Mutations in an antibody Fv against a glyoxalase family protein

The starting design is an antibody Fv that sits on a loop-rich face of its target, a glyoxalase/bleomycin resistance/extradiol dioxygenase family protein. All structures and binding outcomes here come from computation, not measurement.

Target sequence: MNIAHVALWTRSLDAQVQFWETVFGGRSNDRYVSKNRPGFKSHFITLDDGPTIELMTLPGLPSAPSHPEFVGWAHIAINVGSKAQVDSMAAQAQASGSLLSAPRMTGDGFYEAVIADPDGNRIELVGA

Starting design: VH: QVQLVESGGGVVQPGGSLRLSCAASGFTFSDYIMHWVRQVPGKGLEWVAIINLGGDEKYYADSVQGRFTISRDNSKKTLFLRMNSLRAEDTAVYYCAKDTDDGVGFGYWGQGTLVTVSS VL: DIQMTQSPSTLSASVGDRVTITCRASQGIFDDLAWYQQKPGKAPKLLIYKASTLQSGVPSRFSGSGSGTEFTLTITSLQPEDFATYYCQQDSYPWTFGQGTKVEIK

In silico complex, binder last:
């Protein structure tokens, strides 16, 4: 068994597609427009390895909870290949105001930083 | 030939109610997402409401949320808009519109029905 | 909401002229843009969808271009039946329209 994809809701589908393409070098498929769900649109983003990222929108999506920790999925972690790549991507995120946690060695031996996507979702960048 | 015919427009006082109908023919009505769109005199076009194929998923413009209800009867090939708590700014020509096969743009429109809200 | 801004608001032209109308979105919308023609007393008629795809039965003198935030409708040789008001529309909730461009006879 493997994870086929992970998905997120967004009000800003274009911004999310651009983020995954620009920050992670992802490749987007053509936009899907649902004939059954009014206003539903989606893209799948392919990275070099691992599951695809499904970006989805619907009319009238409510805002995420204001509390940063709640019961449910917390984040996605992406292995970016090296400590140097973590540092480089974190520096770019700092410059754009999307760095949530600076690069550091964790207590369990991972080198990581945390960035925000356009909707404020947490993405861990992991060096190995 | 796709044909959409709106009816039920008229003059109503503020706070009143109206029910618009749209009779559809020339296509498989139940296969298409349907819309209501209005055109306010002195302003442009404003999308009002959308409904899915089965009628169980609906969305509204903020200006009408909580006051208007879109519905459909697929067996009668008819789209409806129930308008409650009408205001002067709801005065417009109301069009029903059929989605395109691709789901982008409003492929066909009815002739419209005029709703006038005045005291 | 995504605001759609058309320019010009009014355009005077003669039969045979090349006419260009622009539409700007307040944020990126890919190619999810439609163009409509409306004549007085009539419903809007779809001309172009997905920014550049002609609707069936629309004359080839109409064309659309653009993506992201900037879009253009062009009529390459204006005909008498083309004097009308033109609207752009972005195709995402809440399906907002431009304010319209009236093309008038000079």
């Amino acid at each position: 068994m493997n994870i086929a994809h992970v998905a997120l809701w967004t009000r800003s589908l274009d911004a999310q597609v651009q983020f995954w393409e620009t920050v992670f070098g992802g490749r987007s498929n053509d936009r899907y427009v649902s004939k059954n769900r009014p206003g539903f649109k989606s893209h799948f983003i392919t990275l070099d390895d691992g599951p695809t990222i499904e970006l989805m929108t619907l009319p009238g999506l409510p805002s995420a909870p204001s509390h940063p920790e709640f019961v449910g999925w917390a984040h996605i972690a992406i292995n970016v290949g090296s400590k140097a790549q973590v540092d480089s991507m974190a520096a770019q995120a700092q410059a754009s105001g999307s760095l949530l946690s600076a690069p550091r060695m964790t207590g369990d031996g991972f080198y990581e930083a945390v960035i925000a996507d356009p909707d404020g979702n947490r993405i861990e960048l992991v060096g190995a | 030939q796709v044909q959409l015919v709106e009816s039920g427009g008229g003059v109503v006082q503020p706070g009143g109610s109206l029910r618009l109908s749209c009779a559809a023919s020339g296509f498989t009505f139940s296969d298409y997402i349907m819309h209501w769109v209005r055109q306010v005199p002195g302003k442009g076009l404003e999308w009002v409401a959308i409904i899915n194929l089965g009628g169980d998923e609906k969305y509204y413009a903020d200006s009408v949320q909580g006051r208007f209800t879109i519905s459909r009867d697929n067996s009668k090939k008819t789209l409806f808009l129930r308008m409650n708590s009408l205001r002067a700014e709801d005065t417009a020509v109301y069009y029903c519109a059929k989605d395109t096969d691709d789901g982008v743009g409003f492929g066909y429109w009815g002739q419209g029905t005029l709703v006038t809200v005045s005291s | 909401d995504i605001q759609m801004t058309q320019s010009p608001s009014t355009l005077s032209a003669s039969v045979g002229d090349r006419v260009t109308i622009t539409c700007r979105a307040s944020q990126g919308i890919f190619d999810d843009l439609a163009w409509y023609q409306q004549k007085p007393g009539k419903a809007p008629k779809l001309l172009i969808y997905k920014a550049s795809t002609l609707q069936s039965g629309v004359p080839s003198r109409f064309s659309g271009s653009g993506s992201g935030t900037e879009f253009t409708l062009t009529i390459t040789s204006l005909q008498p039946e083309d004097f009308a008001t033109y609207y752009c529309q972005q195709d995402s909730y809440p399906w907002t329209f431009g304010q319209g461009t009236k093309v008038e006879i000079k």

Binder residues carry the prefix H: for the heavy chain or L: for the light chain, and residues without a prefix belong to the target. Numbering is sequential along each chain and follows no antibody scheme.

The heavy chain holds the target loop from Lys35 to Pro38. H:Ile33, H:Ile50, H:Asn52, H:Glu57 and H:Tyr59 gather around Pro38, and H:Glu57 also forms a salt bridge with Arg37. In the light chain, L:Phe30 lies against the helix bearing Leu13, Asp14 and Val17, aspartates pair with Arg31 and Lys41, and L:Tyr93 and L:Trp95 rest on Pro59. This design is the current lead at the outset, and each variant is built on the lead of the moment and compared with it.

1. L:p.Phe30Arg, in CDR-L1, is disfavored by the calculation. The phenylalanine ring lies against Leu13, Asp14, Val17, Arg31 and His43, whereas the arginine cannot be placed with confidence. A flexible, positive side chain plausibly suits neither the nonpolar part of this patch nor the nearby Arg31. The starting design remains the current lead.

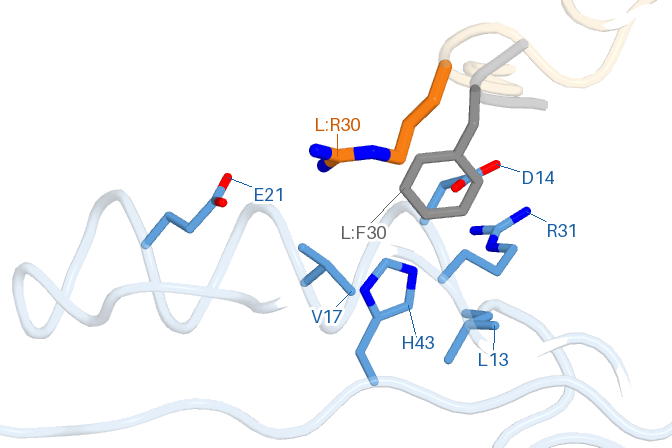
L:p.Phe30Arg beside target Leu13, Asp14, Val17, Arg31 and His43, with the old side chain gray, the new one orange and target residues blue. The close-ups each come from a single predicted structure, whose polar contacts are dashed; the description keeps to bonds found in a majority of the models.

2. L:p.Asp32Ser, in the same loop, is predicted to be severely damaging. The aspartate forms salt bridges with Arg31 and Lys41, which a short, neutral serine cannot reproduce. No reliable pose emerges for the variant, so the loss of charge pairing is only a likely cause. The aspartate stays.

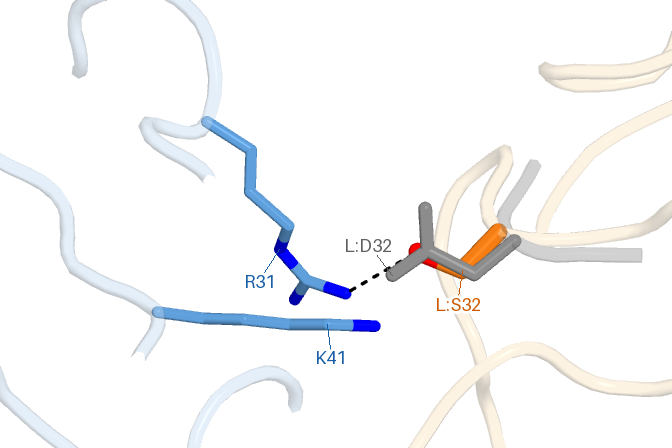
L:p.Asp32Ser with target Arg31 and Lys41.

3. H:p.Glu57Asn, in CDR-H2, is strongly favored by the calculation. Asparagine gives up the glutamate's salt bridge with Arg37, keeps the contact with Pro38 and hydrogen bonds to the backbone of Asn36. Nearby, H:Asn52 gains packing against Asn36 and a hydrogen bond to its backbone, and H:Leu53 meets Lys35, although H:Asp101 loses its backbone hydrogen bond to Lys35. The shorter amide seems to let CDR-H2 fit the target loop more closely, which can be worth more than an exposed ion pair. This variant becomes the current lead.

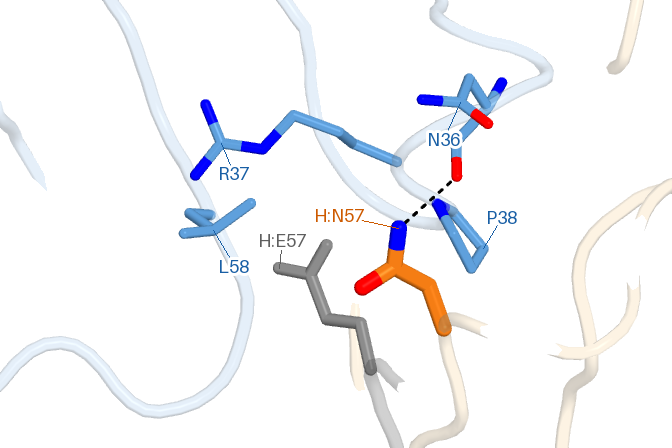
H:p.Glu57Asn with target Asn36, Arg37, Pro38 and Leu58.

4. H:p.Asn52Ser, also in CDR-H2, is inferior by the score. In the current lead, this asparagine hydrogen bonds to both the backbone and the side chain of Asn36 and lies against Asn36 and Pro38. Serine retains only the Pro38 contact. Its hydroxyl is polar but apparently lacks the reach of the amide, and the mutation is dropped.

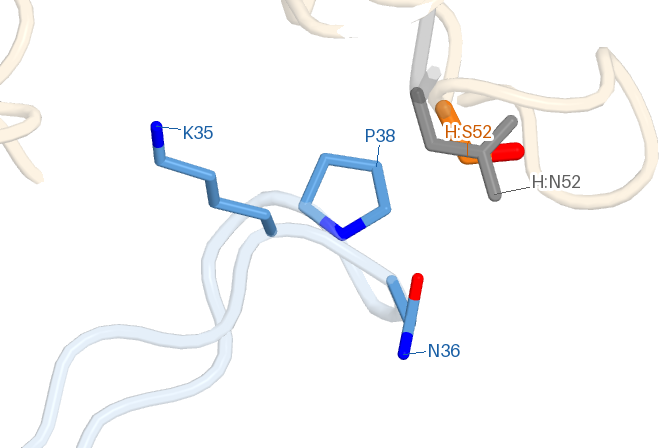
H:p.Asn52Ser with target Lys35, Asn36 and Pro38.

5. With H:p.Leu53Tyr, at the next position, the design is far inferior by the score. Leucine rests against Lys35, while the model gives no trustworthy placement for tyrosine. The larger, stiffer ring may not fit where the loops meet, but there are no new contacts to confirm this. Leucine is kept.

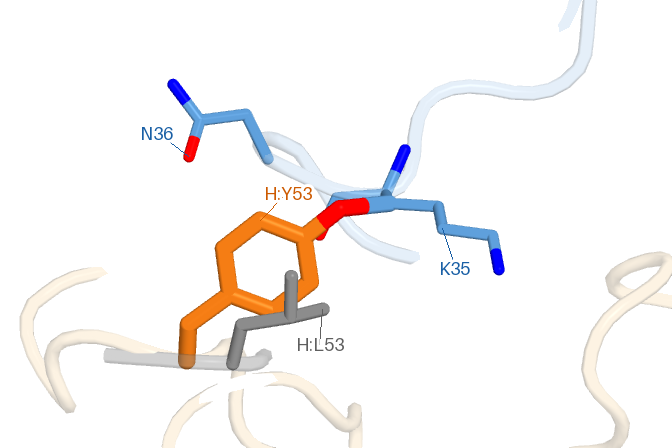
H:p.Leu53Tyr with target Lys35 and Asn36.

6. H:p.Asn52Ile is strongly disfavored by the calculation. Isoleucine is close to asparagine in size, but its branched, nonpolar side chain cannot supply the hydrogen bonds to Asn36, and the variant's pose is uncertain. Together with the serine result, this suggests that the position needs a polar group at the proper distance from the backbone. The current lead is unchanged.

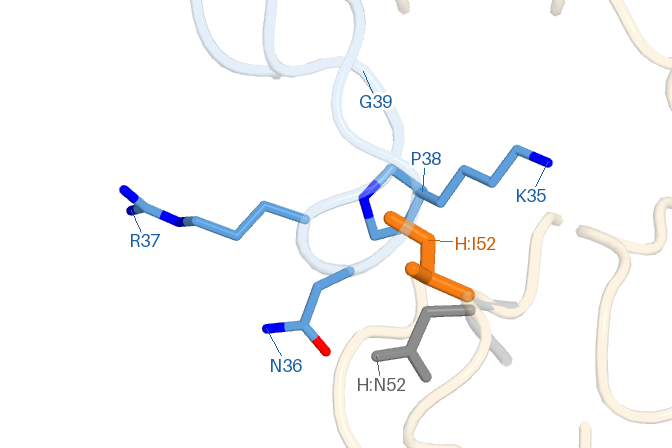
H:p.Asn52Ile laid onto the earlier design's pose, with target Lys35 through Gly39.

7. L:p.Lys50Asp, in CDR-L2, is predicted to be damaging. The lysine sits close to Arg31, another positive residue, so reversing the charge looks attractive on paper. The aspartate, however, makes no lasting contact with the target. The contacts do not explain the decline, but they show that removing a repulsion need not create a salt bridge. Lysine stays.

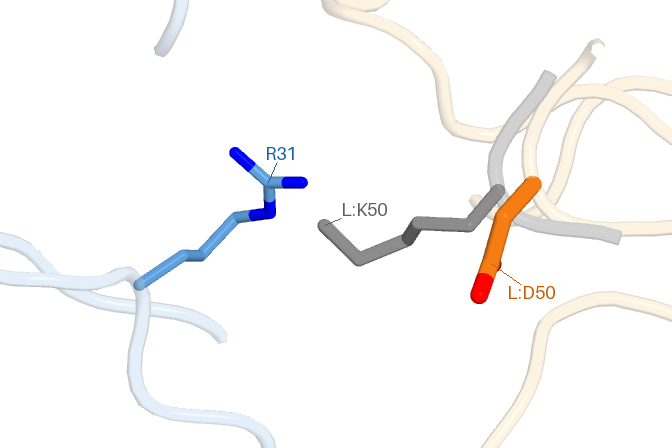
L:p.Lys50Asp with target Arg31.

8. L:p.Ile29Arg, in CDR-L1, is much inferior by the score. In the current lead, the isoleucine hydrogen bonds to Asp14 through its backbone, and no dependable pose is found with arginine. Side chains at this position often point inward and support the loop, so a long, charged replacement may disturb the shape that presents the backbone. The mutation is discarded.

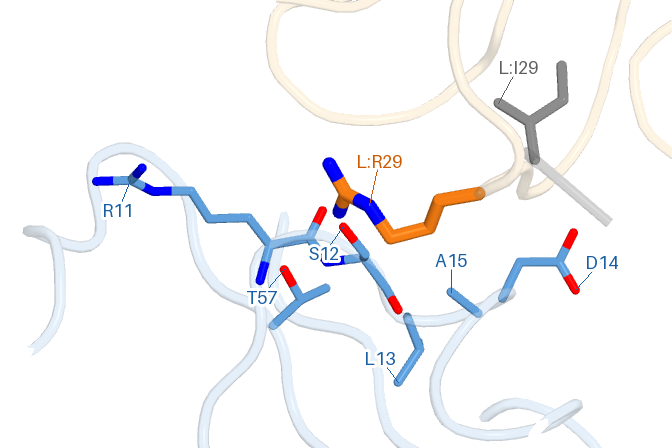
L:p.Ile29Arg laid onto the earlier design's pose, with target Arg11 through Ala15 and Thr57.

9. L:p.Pro94Asn, in CDR-L3, is predicted to be advantageous. Proline has no persistent target contact, whereas asparagine hydrogen bonds to the backbone of Gly60. Its neighbor L:Tyr93 gains a hydrogen bond to that same backbone and packing against Arg11, and H:Tyr59 reaches Leu58. In exchange, L:Phe30 leaves His43, and the salt bridges from L:Asp31 to Arg31 and from L:Asp32 to Lys41 are lost. A better fit around Gly60 appears to outweigh these losses. The variant becomes the current lead, with H:p.Glu57Asn retained.

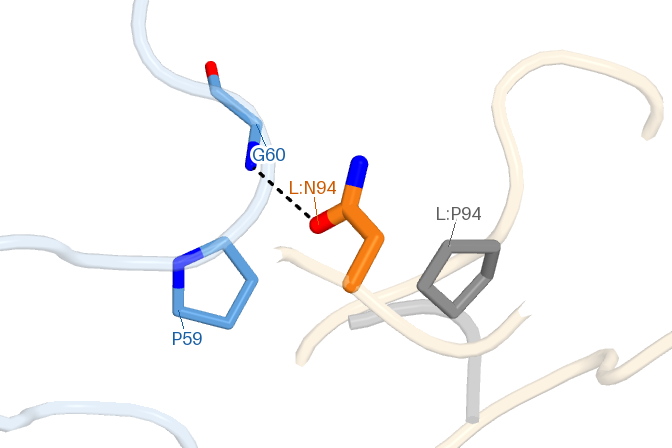
L:p.Pro94Asn with target Pro59 and Gly60.

10. L:p.Asp91Asn, also in CDR-L3, is predicted to be tolerated, with no clear gain or loss. Either residue hydrogen bonds to Lys41 through its own backbone. The salt bridge that this aspartate makes in the starting design is already absent from the current lead, which may be why its charge is dispensable. The mutation is not carried forward.

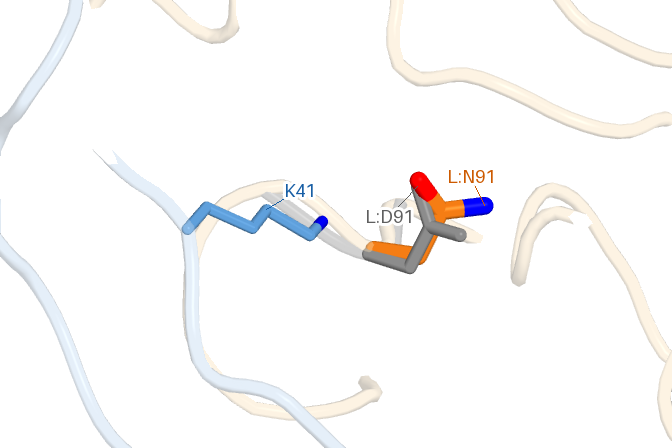
L:p.Asp91Asn with target Lys41.

11. H:p.Ile33Phe, in CDR-H1, is about equal to the current lead by the score. Phenylalanine keeps the isoleucine's contacts with Lys35 and Pro38 and adds Asn36. Elsewhere, H:Tyr59 trades Pro38 and Leu58 for packing and a hydrogen bond at Gly60, L:Tyr93 meets Pro59, and H:Asn52 loses its packing against Asn36. The larger ring seems to redistribute contacts without improving the overall fit, and isoleucine stays.

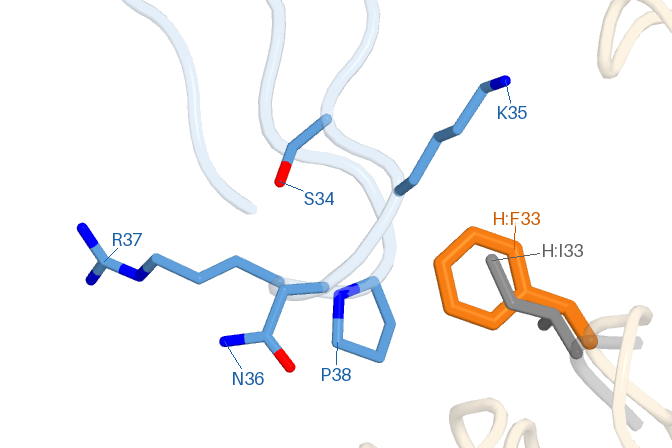
H:p.Ile33Phe with target Ser34 through Pro38.

12. L:p.Gly28Tyr, in CDR-L1, is heavily disfavored by the calculation. Glycine only grazes Asp14, while tyrosine lies against Asp14, Ala15 and Gln18, and L:Ser92 gains a hydrogen bond to Asp14. However, L:Ile29 and L:Phe30 lose their backbone hydrogen bonds to Asp14, L:Phe30 leaves Leu13, and L:Asp32 now sits near the like charge of Asp14. The added bulk probably shifts the loop on the helix, at a cost that the new packing cannot repay. Glycine is kept.

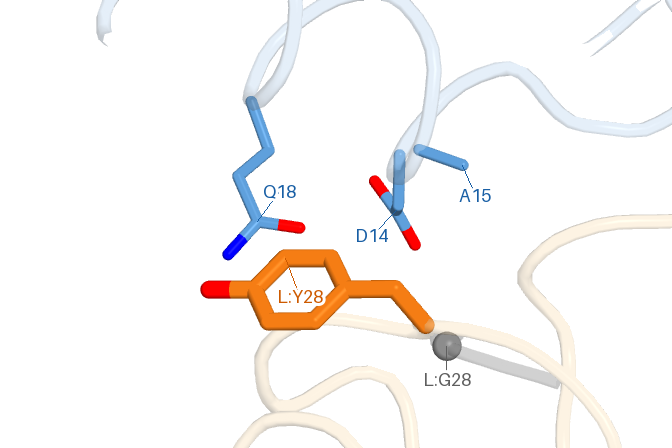
L:p.Gly28Tyr with target Asp14, Ala15 and Gln18.

13. For H:p.Tyr59Asn, in CDR-H2, the calculation shows little preference either way. Tyrosine spreads across Pro38, Leu58 and Pro59. Asparagine keeps the Pro59 contact and hydrogen bonds to the backbone of Pro38, so a polar interaction may roughly compensate for the missing ring. The current lead keeps its tyrosine.

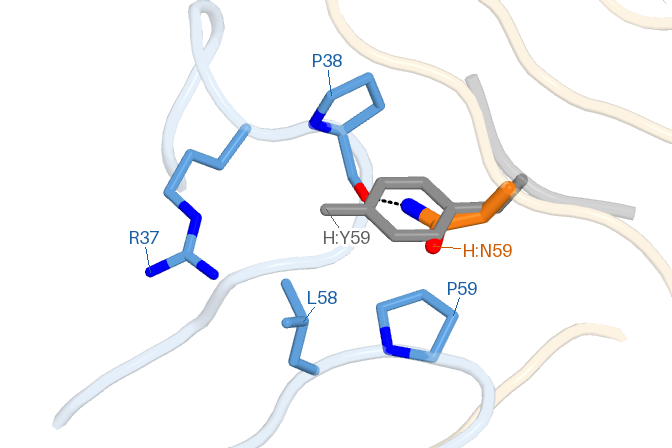
H:p.Tyr59Asn with target Arg37, Pro38, Leu58 and Pro59.

14. L:p.Phe30Asn, in CDR-L1, is predicted to be highly damaging. Phenylalanine covers Leu13, Asp14, Val17 and Arg31 and hydrogen bonds to Asp14 through its backbone. Asparagine retains only the packing against Asp14. L:Lys50 is no longer close to Arg31, but any relief from that is evidently too small. As arginine is also disfavored here, the patch appears to call for a broad nonpolar side chain. Phenylalanine stays.

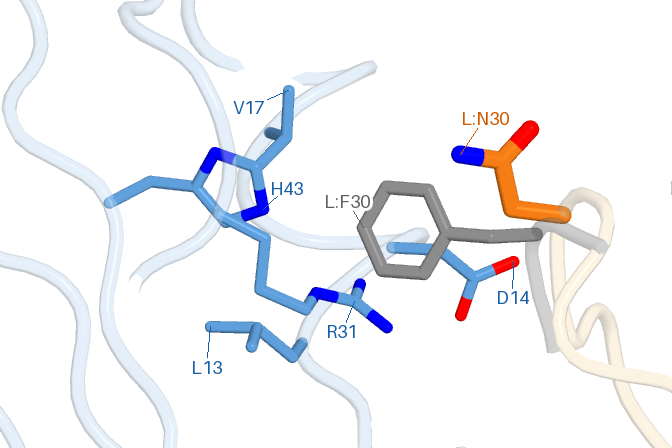
L:p.Phe30Asn with target Leu13, Asp14, Val17, Arg31 and His43.

15. H:p.Asp56Ser, in CDR-H2, leaves the score essentially unchanged. Aspartate and serine alike only brush Asn36. At the rim of the interface, a side chain can often lose its charge with little consequence, and that seems to hold here. The mutation is not adopted.

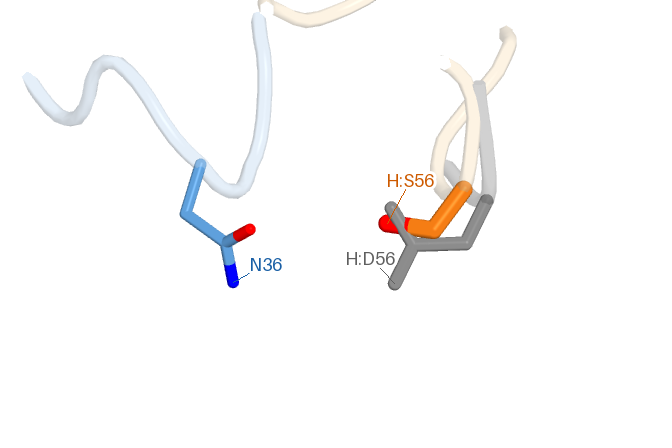
H:p.Asp56Ser with target Asn36.

16. L:p.Asn94Thr, in CDR-L3, is predicted to be tolerated, about level with the current lead. Threonine gives up the hydrogen bond to the Gly60 backbone and rests against Pro59, which L:Tyr93 now also touches. That hydrogen bond therefore looks replaceable. The gain in variant 9 may come from releasing the proline's backbone constraint, or from engaging this target loop by either route. Asparagine is retained.

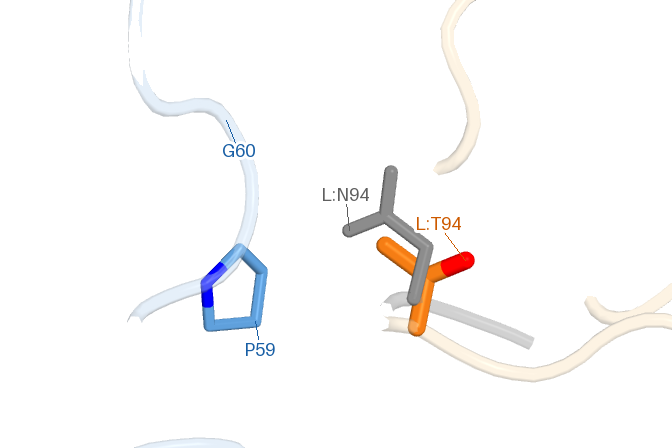
L:p.Asn94Thr with target Pro59 and Gly60.

The best design overall is variant 9, H:p.Glu57Asn/L:p.Pro94Asn. It is far superior to the starting design by the score, and its interface is predicted with confidence.

Final design: VH: QVQLVESGGGVVQPGGSLRLSCAASGFTFSDYIMHWVRQVPGKGLEWVAIINLGGDNKYYADSVQGRFTISRDNSKKTLFLRMNSLRAEDTAVYYCAKDTDDGVGFGYWGQGTLVTVSS VL: DIQMTQSPSTLSASVGDRVTITCRASQGIFDDLAWYQQKPGKAPKLLIYKASTLQSGVPSRFSGSGSGTEFTLTITSLQPEDFATYYCQQDSYNWTFGQGTKVEIK

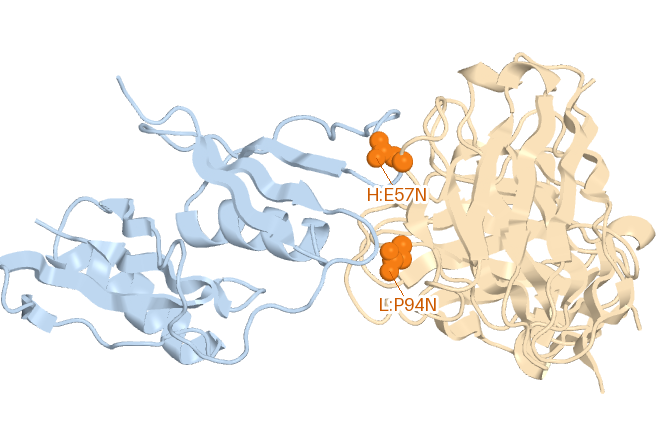
The whole final complex, with the target pale blue, the binder pale orange and the side chains changed by H:p.Glu57Asn/L:p.Pro94Asn as orange spheres.

Against this target, the predictions favor a binder that meets exposed loop backbone with short polar side chains. Amides at H:Asn52 and H:Asn57 engage Asn36, while H:Ile33, H:Ile50 and H:Tyr59 supply nonpolar surface around Pro38. L:Tyr93, L:Asn94 and L:Trp95 hold the stretch from Pro59 to Leu61, and threonine serves about as well as asparagine in place of L:Pro94. At the helix, the predictions favor an aromatic ring at L:Phe30, with L:Gly28 and L:Ile29 preserved and the loop backbone bonded to Asp14. Beside it, they favor an acidic L:Asp32 facing Arg31.

The calculation allows some latitude at H:Ile33, H:Asp56, H:Tyr59 and L:Asp91. It argues against a bulky tyrosine at L:Gly28 or H:Leu53, arginine at L:Ile29, a charged or small polar replacement for L:Phe30, and removal of the amide at H:Asn52 or the acid at L:Asp32. It also disfavors reversing the charge of L:Lys50. Charge pairing alone is a poor guide here, since both favored mutations give up salt bridges while gaining hydrogen bonds to the target's backbone.